# Reading mutations in a nanobody against a probable Fe(2+)-trafficking protein

The target is the probable Fe(2+)-trafficking protein of Stutzerimonas stutzeri: MTRTVNCRKYNQELPGLERPPFPGQKGEDIYNNISRQAWDDWQKHQTMLINERRLNMMNAEDRKFLQGEMDKFFSGEDYAKAEGYVPPSE

The starting binder is a 118-residue nanobody: QVQLVESGGGMVQPGGSLRLSCAASGFKLSDSFNSWVRRAPGKGPEWVSTIGQNDFLINYADSVKGRFTISRDNAKNTLYLQMNSLKPEDTALYYCAAVGSFSELPHWGQGTQVTVSS

Modelled complex:
Amino acid sequence: MTRTVNCRKYNQELPGLERPPFPGQKGEDIYNNISRQAWDDWQKHQTMLINERRLNMMNAEDRKFLQGEMDKFFSGEDYAKAEGYVPPSE
Amino acid sequence: QVQLVESGGGMVQPGGSLRLSCAASGFKLSDSFNSWVRRAPGKGPEWVSTIGQNDFLINYADSVKGRFTISRDNAKNTLYLQMNSLKPEDTALYYCAAVGSFSELPHWGQGTQVTVSS
């Protein structure tokens, strides 16, 4: 655990990802600006959204919805909530 | 180069079991959503099951719940579908698919045939 980033979600220096989570500019942006903790928290939130809203990942509209929610989640804007969401504890 | 190769299909009698495999190369399955989709003769595609990026998400179509189990071996970069209590209506060409958070189109395999008949 030697690599850190100034995490945009949590506004502090935290351990980063070992590599971009997917190719492209958005993947590089996450790699450079989002901590592993924030990425893991998004993964949990994404799962809750998929289950609660019955999203189908083979559906392009559902993927676009999740892409928008990810952007909001990391920017601190209002985002869709799922029942049972639990923020990370300190 | 991205590639998905399904295997493990075959003919079985009703009530039988099969385990499908989907070997991936050119990318890590755990970085994407991985799905099984099937196409029965004369029918359109039917979603079967999805496993998420870090094993946080596992979902099934109602028609297969309790009978099918999706799993992934990240060390082998391989997706699996364990199919138990097979019925004739499970007869289909089974495809594995992978799609990332920002991929516009899924990656698909060529399919493996499952035939359930007496």

The target site includes a loop carrying Pro21, Phe22 and Pro23, a helical stretch from Trp39 to Asn51, a loop with Met57 and Met58, and a helical surface from Arg63 to Met70. Numbering is sequential along each chain, with no antibody scheme.

Each round mutates the reference, meaning the best binder so far. All structures and binding effects here come from computation rather than measurement.

## Round 1

What does Asn59Tyr do in CDR2?

It is predicted to impair binding. Asn59 hydrogen-bonds to target Asn51, an arrangement that bulky tyrosine may be unable to reproduce, although the variant cannot be placed reliably.

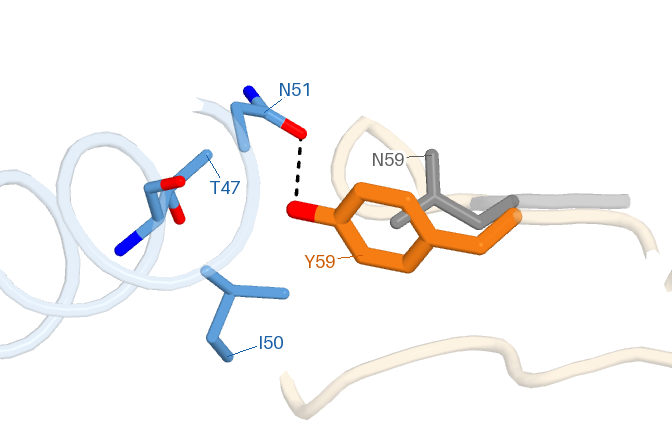
Asn59Tyr is shown with the old side chain gray, the new one orange, and target Thr47, Ile50 and Asn51 blue. Each close-up shows one of several predicted models, with close polar atoms joined by dashes; only those that persist from model to model count as bonds in the text.

## Round 2

How does Val99Lys/Phe102Thr fare in CDR3?

The pair comes out far behind in the prediction. Val99 rests against target Met57 and Arg63, and Phe102 against target Phe22, Lys26, Gln67 and Met70. Placing positive charge near arginine and removing a large ring could both hurt, but no dependable pose emerges.

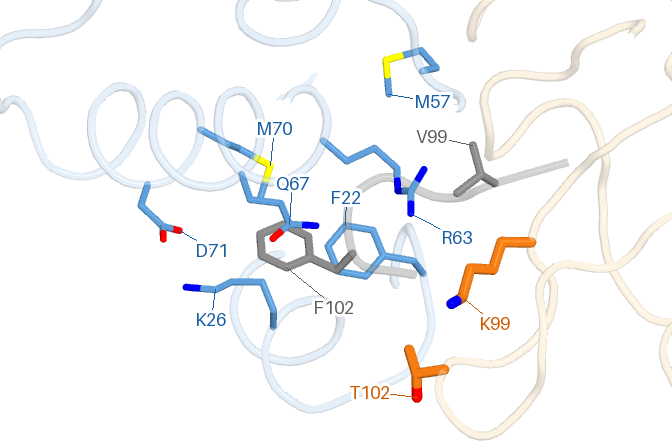
Val99Lys/Phe102Thr is overlaid on the earlier pose, beside target Phe22, Met57, Arg63 and Met70.

## Round 3

What follows from Ser101Leu in CDR3?

It is predicted to improve binding greatly and becomes the reference. Serine touches target Phe22, whereas leucine lies against target Arg63, Leu66 and Gln67, keeping the backbone hydrogen bond to Gln67. The larger nonpolar side chain probably fills space along this helix.

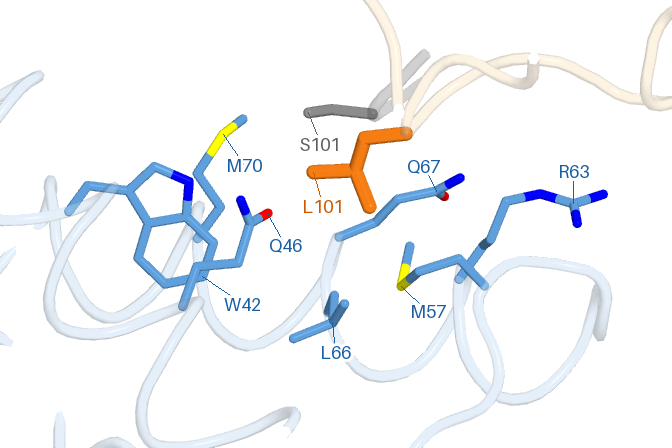
Ser101Leu appears among target Arg63, Leu66, Gln67 and Met70.

## Round 4

Where does Phe33Trp/Phe102Met land?

It is predicted to be strongly deleterious. In CDR1, Trp33 keeps phenylalanine's contacts with target Gln46, Ile50 and Met57. Met102 loses target Met70, which binder Leu101 picks up. Either crowding at 33 or the missing ring at 102 could be responsible.

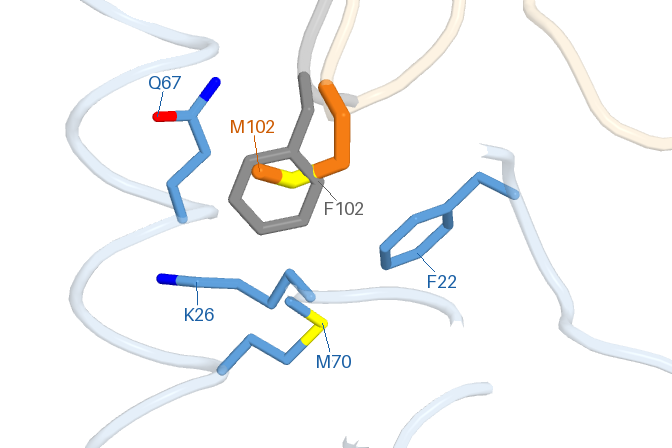
Phe102Met is drawn with target Phe22, Lys26, Gln67 and Met70.

## Round 5

What is the effect of Leu101Arg/Phe102Leu?

The prediction puts it far behind. No reliable pose shows what replaces the old packing. Arginine may be repelled by target Arg63, and leucine may cover target Phe22 and Met70 less fully than a ring does.

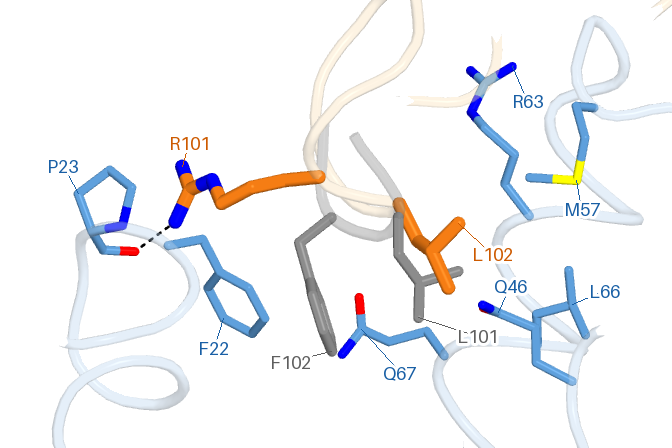
Leu101Arg/Phe102Leu is shown near target Phe22, Arg63, Leu66 and Gln67.

## Round 6

How does Leu101Thr compare with the reference?

It is predicted to impair binding severely. Threonine retains the contacts with target Leu66 and Gln67 and adds a hydrogen bond to target Gln46, but loses target Arg63. The polar bond apparently cannot replace leucine's nonpolar bulk.

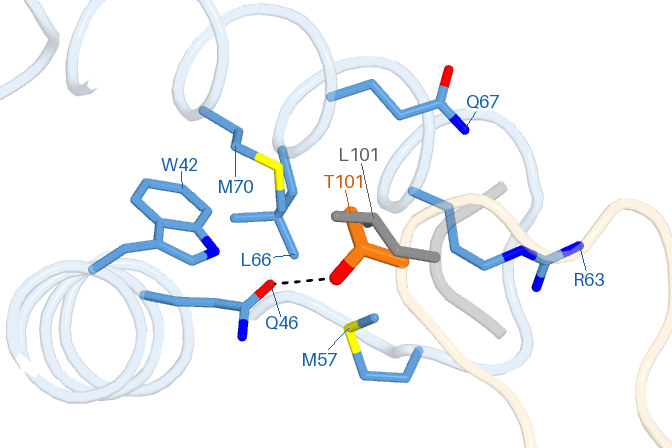
Leu101Thr appears with target Gln46, Arg63, Leu66 and Gln67.

## Round 7

What happens with Leu101His?

A strongly deleterious effect is predicted. Histidine meets target Phe22 and Met70, giving up leucine's contacts and the backbone bond. The pose shifts: binder Phe102 trades target Phe22 and Lys26 for Arg63 and Leu66, and binder Val99 loses target Arg63. A flat, polar ring seems ill suited to this space.

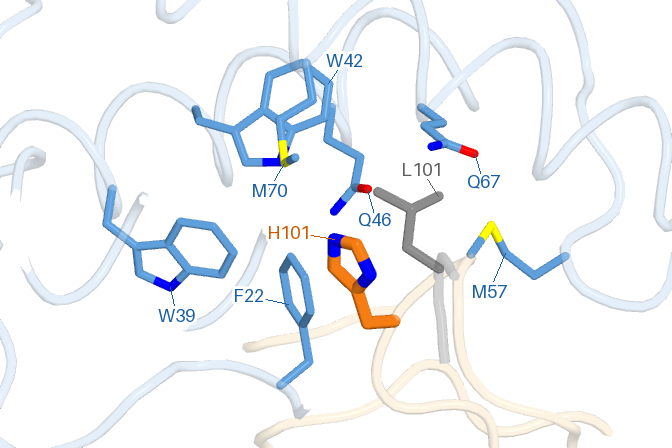
Leu101His is drawn among target Phe22, Trp42, Gln67 and Met70.

## Round 8

What does Gln53Leu/Asn54Phe do in CDR2?

This variant comes out far behind in the prediction. Gln53 only grazes target Pro21, Trp39 and Gln43, and leucine drops the Pro21 contact. Asn54 brushes target Trp39, while Phe54 leans on target Gln43. These modest changes do not explain so large a loss.

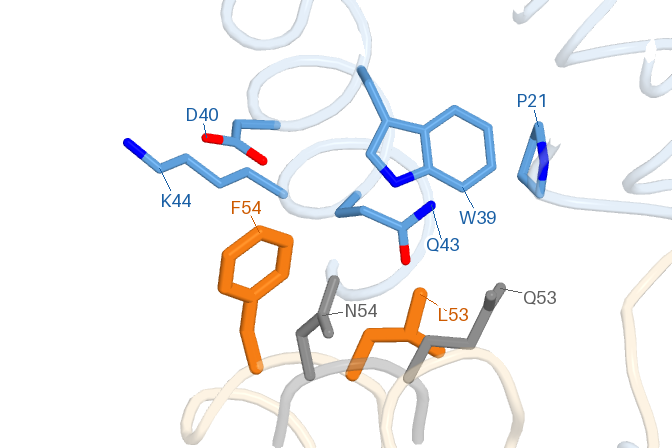
Gln53Leu/Asn54Phe is shown beside target Pro21, Trp39, Asp40 and Gln43.

## Round 9

How does Phe56Asp/Leu105Glu fare?

It is predicted to be beneficial, and both mutations enter the reference. In CDR2, Phe56 lies against target Gln43, whereas Asp56 just reaches target Thr47. CDR3 position 105 skims target Arg63 before and after. The contacts offer no clear explanation, and neither mutation can be credited alone.

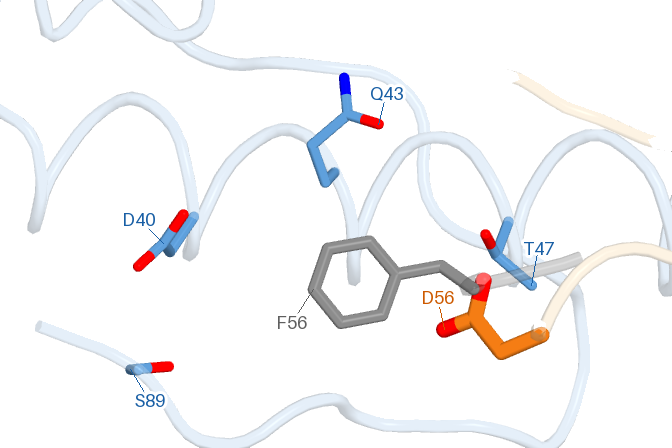
Phe56Asp appears with target Asp40, Gln43 and Thr47.

## Round 10

Where does Asp31Phe/Asn54Asp land?

It is predicted to be neutral, so the reference stays. In CDR1, Phe31 keeps target Phe22 and Pro23 and adds Pro21. The salt bridge to target Arg19 disappears, as does that arginine's like-charge encounter with binder Lys28. Position 54 still touches target Gln43 but loses its hydrogen bond. Gains and losses may cancel.

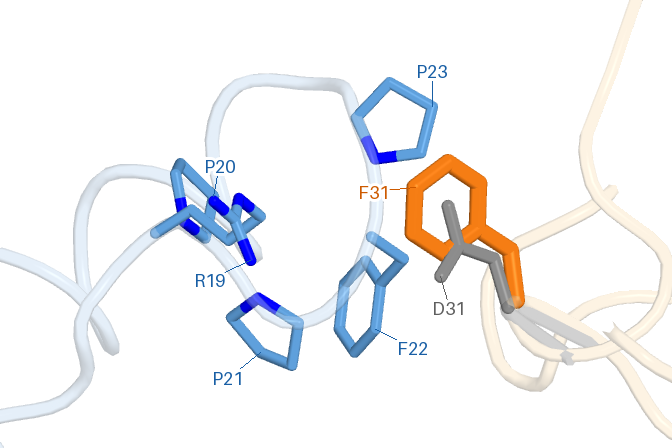
Asp31Phe is drawn against target Arg19, Pro21, Phe22 and Pro23.

## Round 11

What follows from Ser30Leu/Leu101Gln?

The pair is predicted to impair binding. Position 30 makes no lasting target contact in either form. Gln101 keeps the backbone bond to target Gln67 but loses leucine's packing, making it the likelier cause.

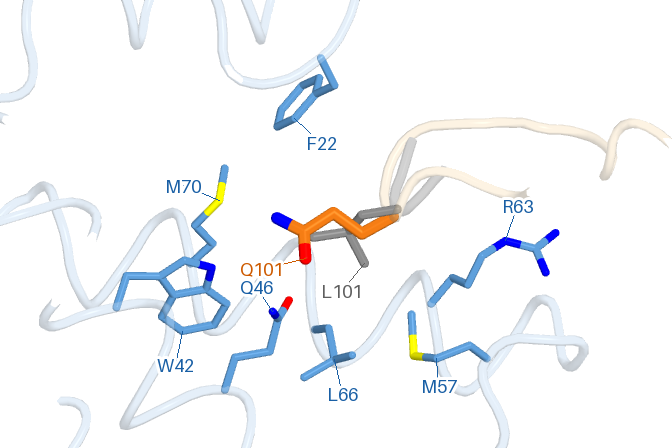
Leu101Gln is shown among target Gln46, Arg63, Leu66 and Met70.

## Round 12

What is the effect of Asp56Tyr?

The prediction is essentially level, and the mutation is not kept. Where aspartate hardly reaches the target, Tyr56 rests on its Gln43 and Lys44 and forms a backbone hydrogen bond to its Thr47. Extra contacts need not strengthen predicted binding.

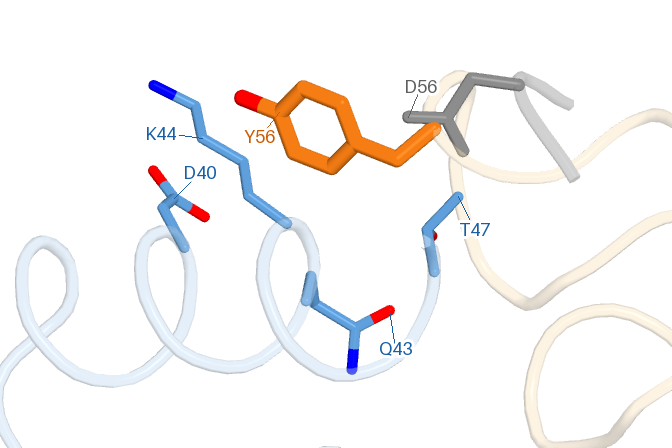
Asp56Tyr appears beside target Gln43, Lys44 and Thr47.

## Round 13

How does Leu57Met/Phe102Glu compare?

It comes out behind in the prediction. Binder position 57 touches target Thr47 and Ile50 either way. Glu102 gains a salt bridge to target Lys26 but loses target Met70, suggesting that a charge pair is a poor substitute for aromatic packing here.

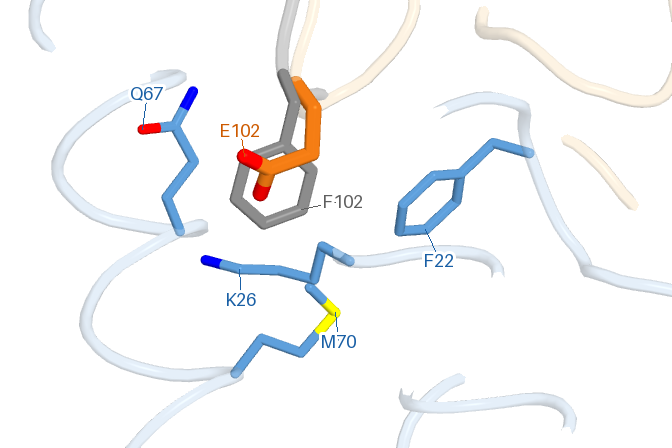
Phe102Glu is drawn with target Phe22, Lys26, Gln67 and Met70.

## Round 14

What happens with Asp31Thr?

It is predicted to be neutral, leaving the reference unchanged. Threonine stays against target Phe22 and Pro23 but has no salt bridge to target Arg19. Binder Lys28 also no longer sits near that arginine, so reduced repulsion may offset the loss.

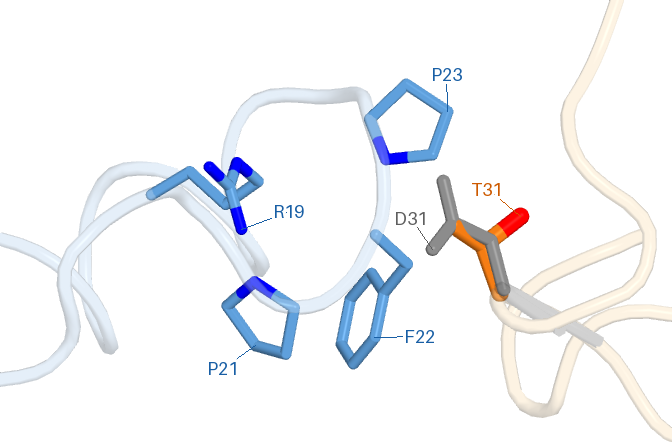
Asp31Thr is shown near target Arg19, Phe22 and Pro23.

## Round 15

What does Pro106Phe do in CDR3?

The mutation is predicted to be deleterious. Both residues touch target Met58, but binder Ala97 now loses that methionine, and binder Glu104 loses its backbone bond to target Arg63. Compact, rigid proline may hold the loop in a shape that supports its neighbors.

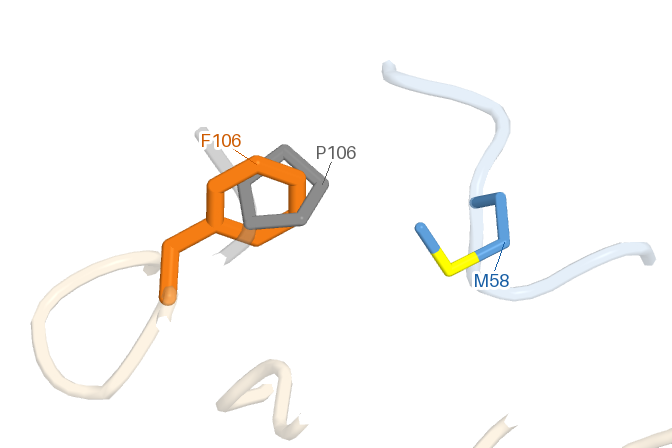
Pro106Phe appears next to target Met58.

## Round 16

How does Asp31Phe/Asp56Gln fare?

It comes out ahead in the prediction and becomes the reference. Phe31 exchanges the salt bridge to target Arg19 for contact with target Pro21, while Gln56 settles against target Thr47. CDR2 contacts rearrange: Gln53 meets target Trp39, Asn54 switches its hydrogen bond from target Gln43 to Asp40, and Ile58 gains target Thr47 as Leu57 leaves target Thr47 and Ile50. Asp31Phe also belongs to the neutral pair of round 10, so the credit stays with the combination.

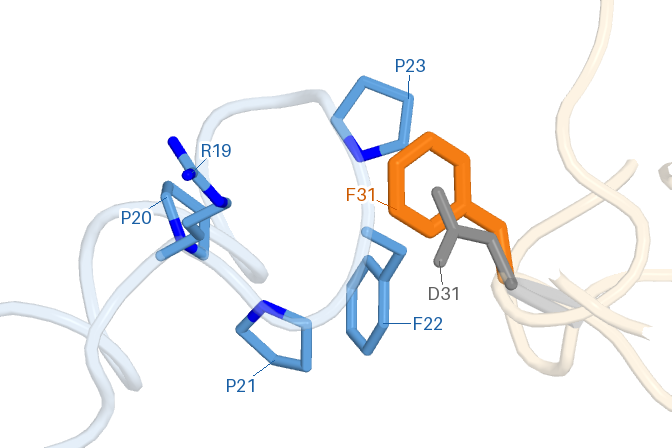
Asp31Phe is drawn beside target Arg19, Pro21, Phe22 and Pro23.

## Round 17

Where does Phe31Asn/Phe102Asn land?

It is predicted to impair binding sharply. Asn31 only brushes target Pro21, and Asn102 scarcely reaches target Phe22, Pro23 and Gln67. Binder Leu101 gains target Met70, but CDR2 loses its hydrogen bonds to target Pro21 and Asp40 and its contact with Trp39. Small amides probably cannot cover the surfaces that the rings do.

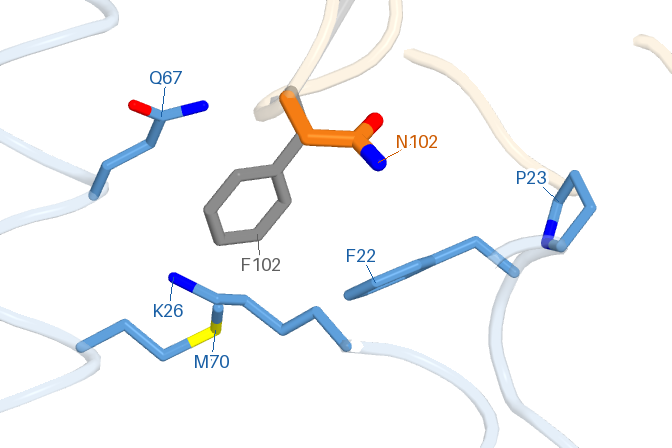
Phe102Asn is shown with target Phe22, Pro23, Gln67 and Met70.

## What this target wants

The best design overall comes from round 16. It carries Asp31Phe/Phe56Gln/Ser101Leu/Leu105Glu relative to the start and is far ahead of it in the prediction, with a confidently modelled interface.

Its sequence is: QVQLVESGGGMVQPGGSLRLSCAASGFKLSFSFNSWVRRAPGKGPEWVSTIGQNDQLINYADSVKGRFTISRDNAKNTLYLQMNSLKPEDTALYYCAAVGLFSEEPHWGQGTQVTVSS

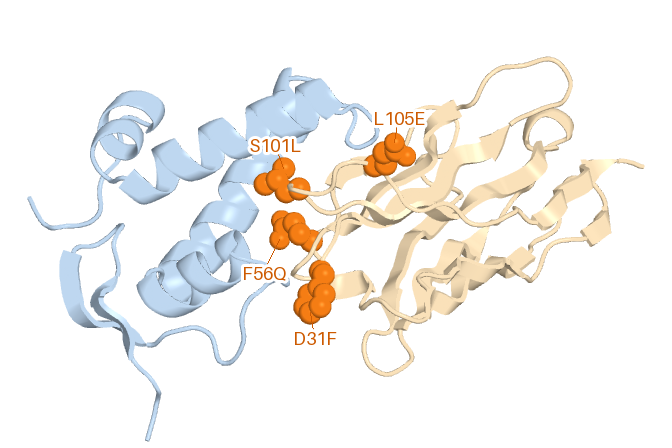
The final complex shows the target in pale blue and the binder in pale orange, with side chains that differ from the start as orange spheres.

Above all, the predictions favor nonpolar packing from CDR3: leucine at 101 against target Arg63, Leu66 and Gln67, and phenylalanine at 102 against target Phe22, Lys26, Gln67 and Met70. Single mutations support the leucine directly. Every replacement of Phe102 falls behind, though always alongside another mutation. Nearby, binder Ala97, Val99, Pro106 and Trp108 cover the target's Met57 and Met58 loop, while backbone hydrogen bonds hold target Arg63 and Gln67.

Around this core, the favored design sets Phe31 on the target's proline-rich loop and Phe33 on target Gln46, Ile50 and Met57. Binder amides Gln53, Asn54 and Asn59 hydrogen-bond to the target's Pro21 backbone, Asp40 and Asn51, respectively. Binder positions 31 and 56 tolerate varied chemistry.

The predictions disfavor small, polar or charged residues at 101 and the aromatic replacements tried at 59 and 106. Less directly, paired mutations argue against losing the ring at 102 or making both 53 and 54 hydrophobic. A new hydrogen bond or salt bridge is not expected to repay lost packing in the core.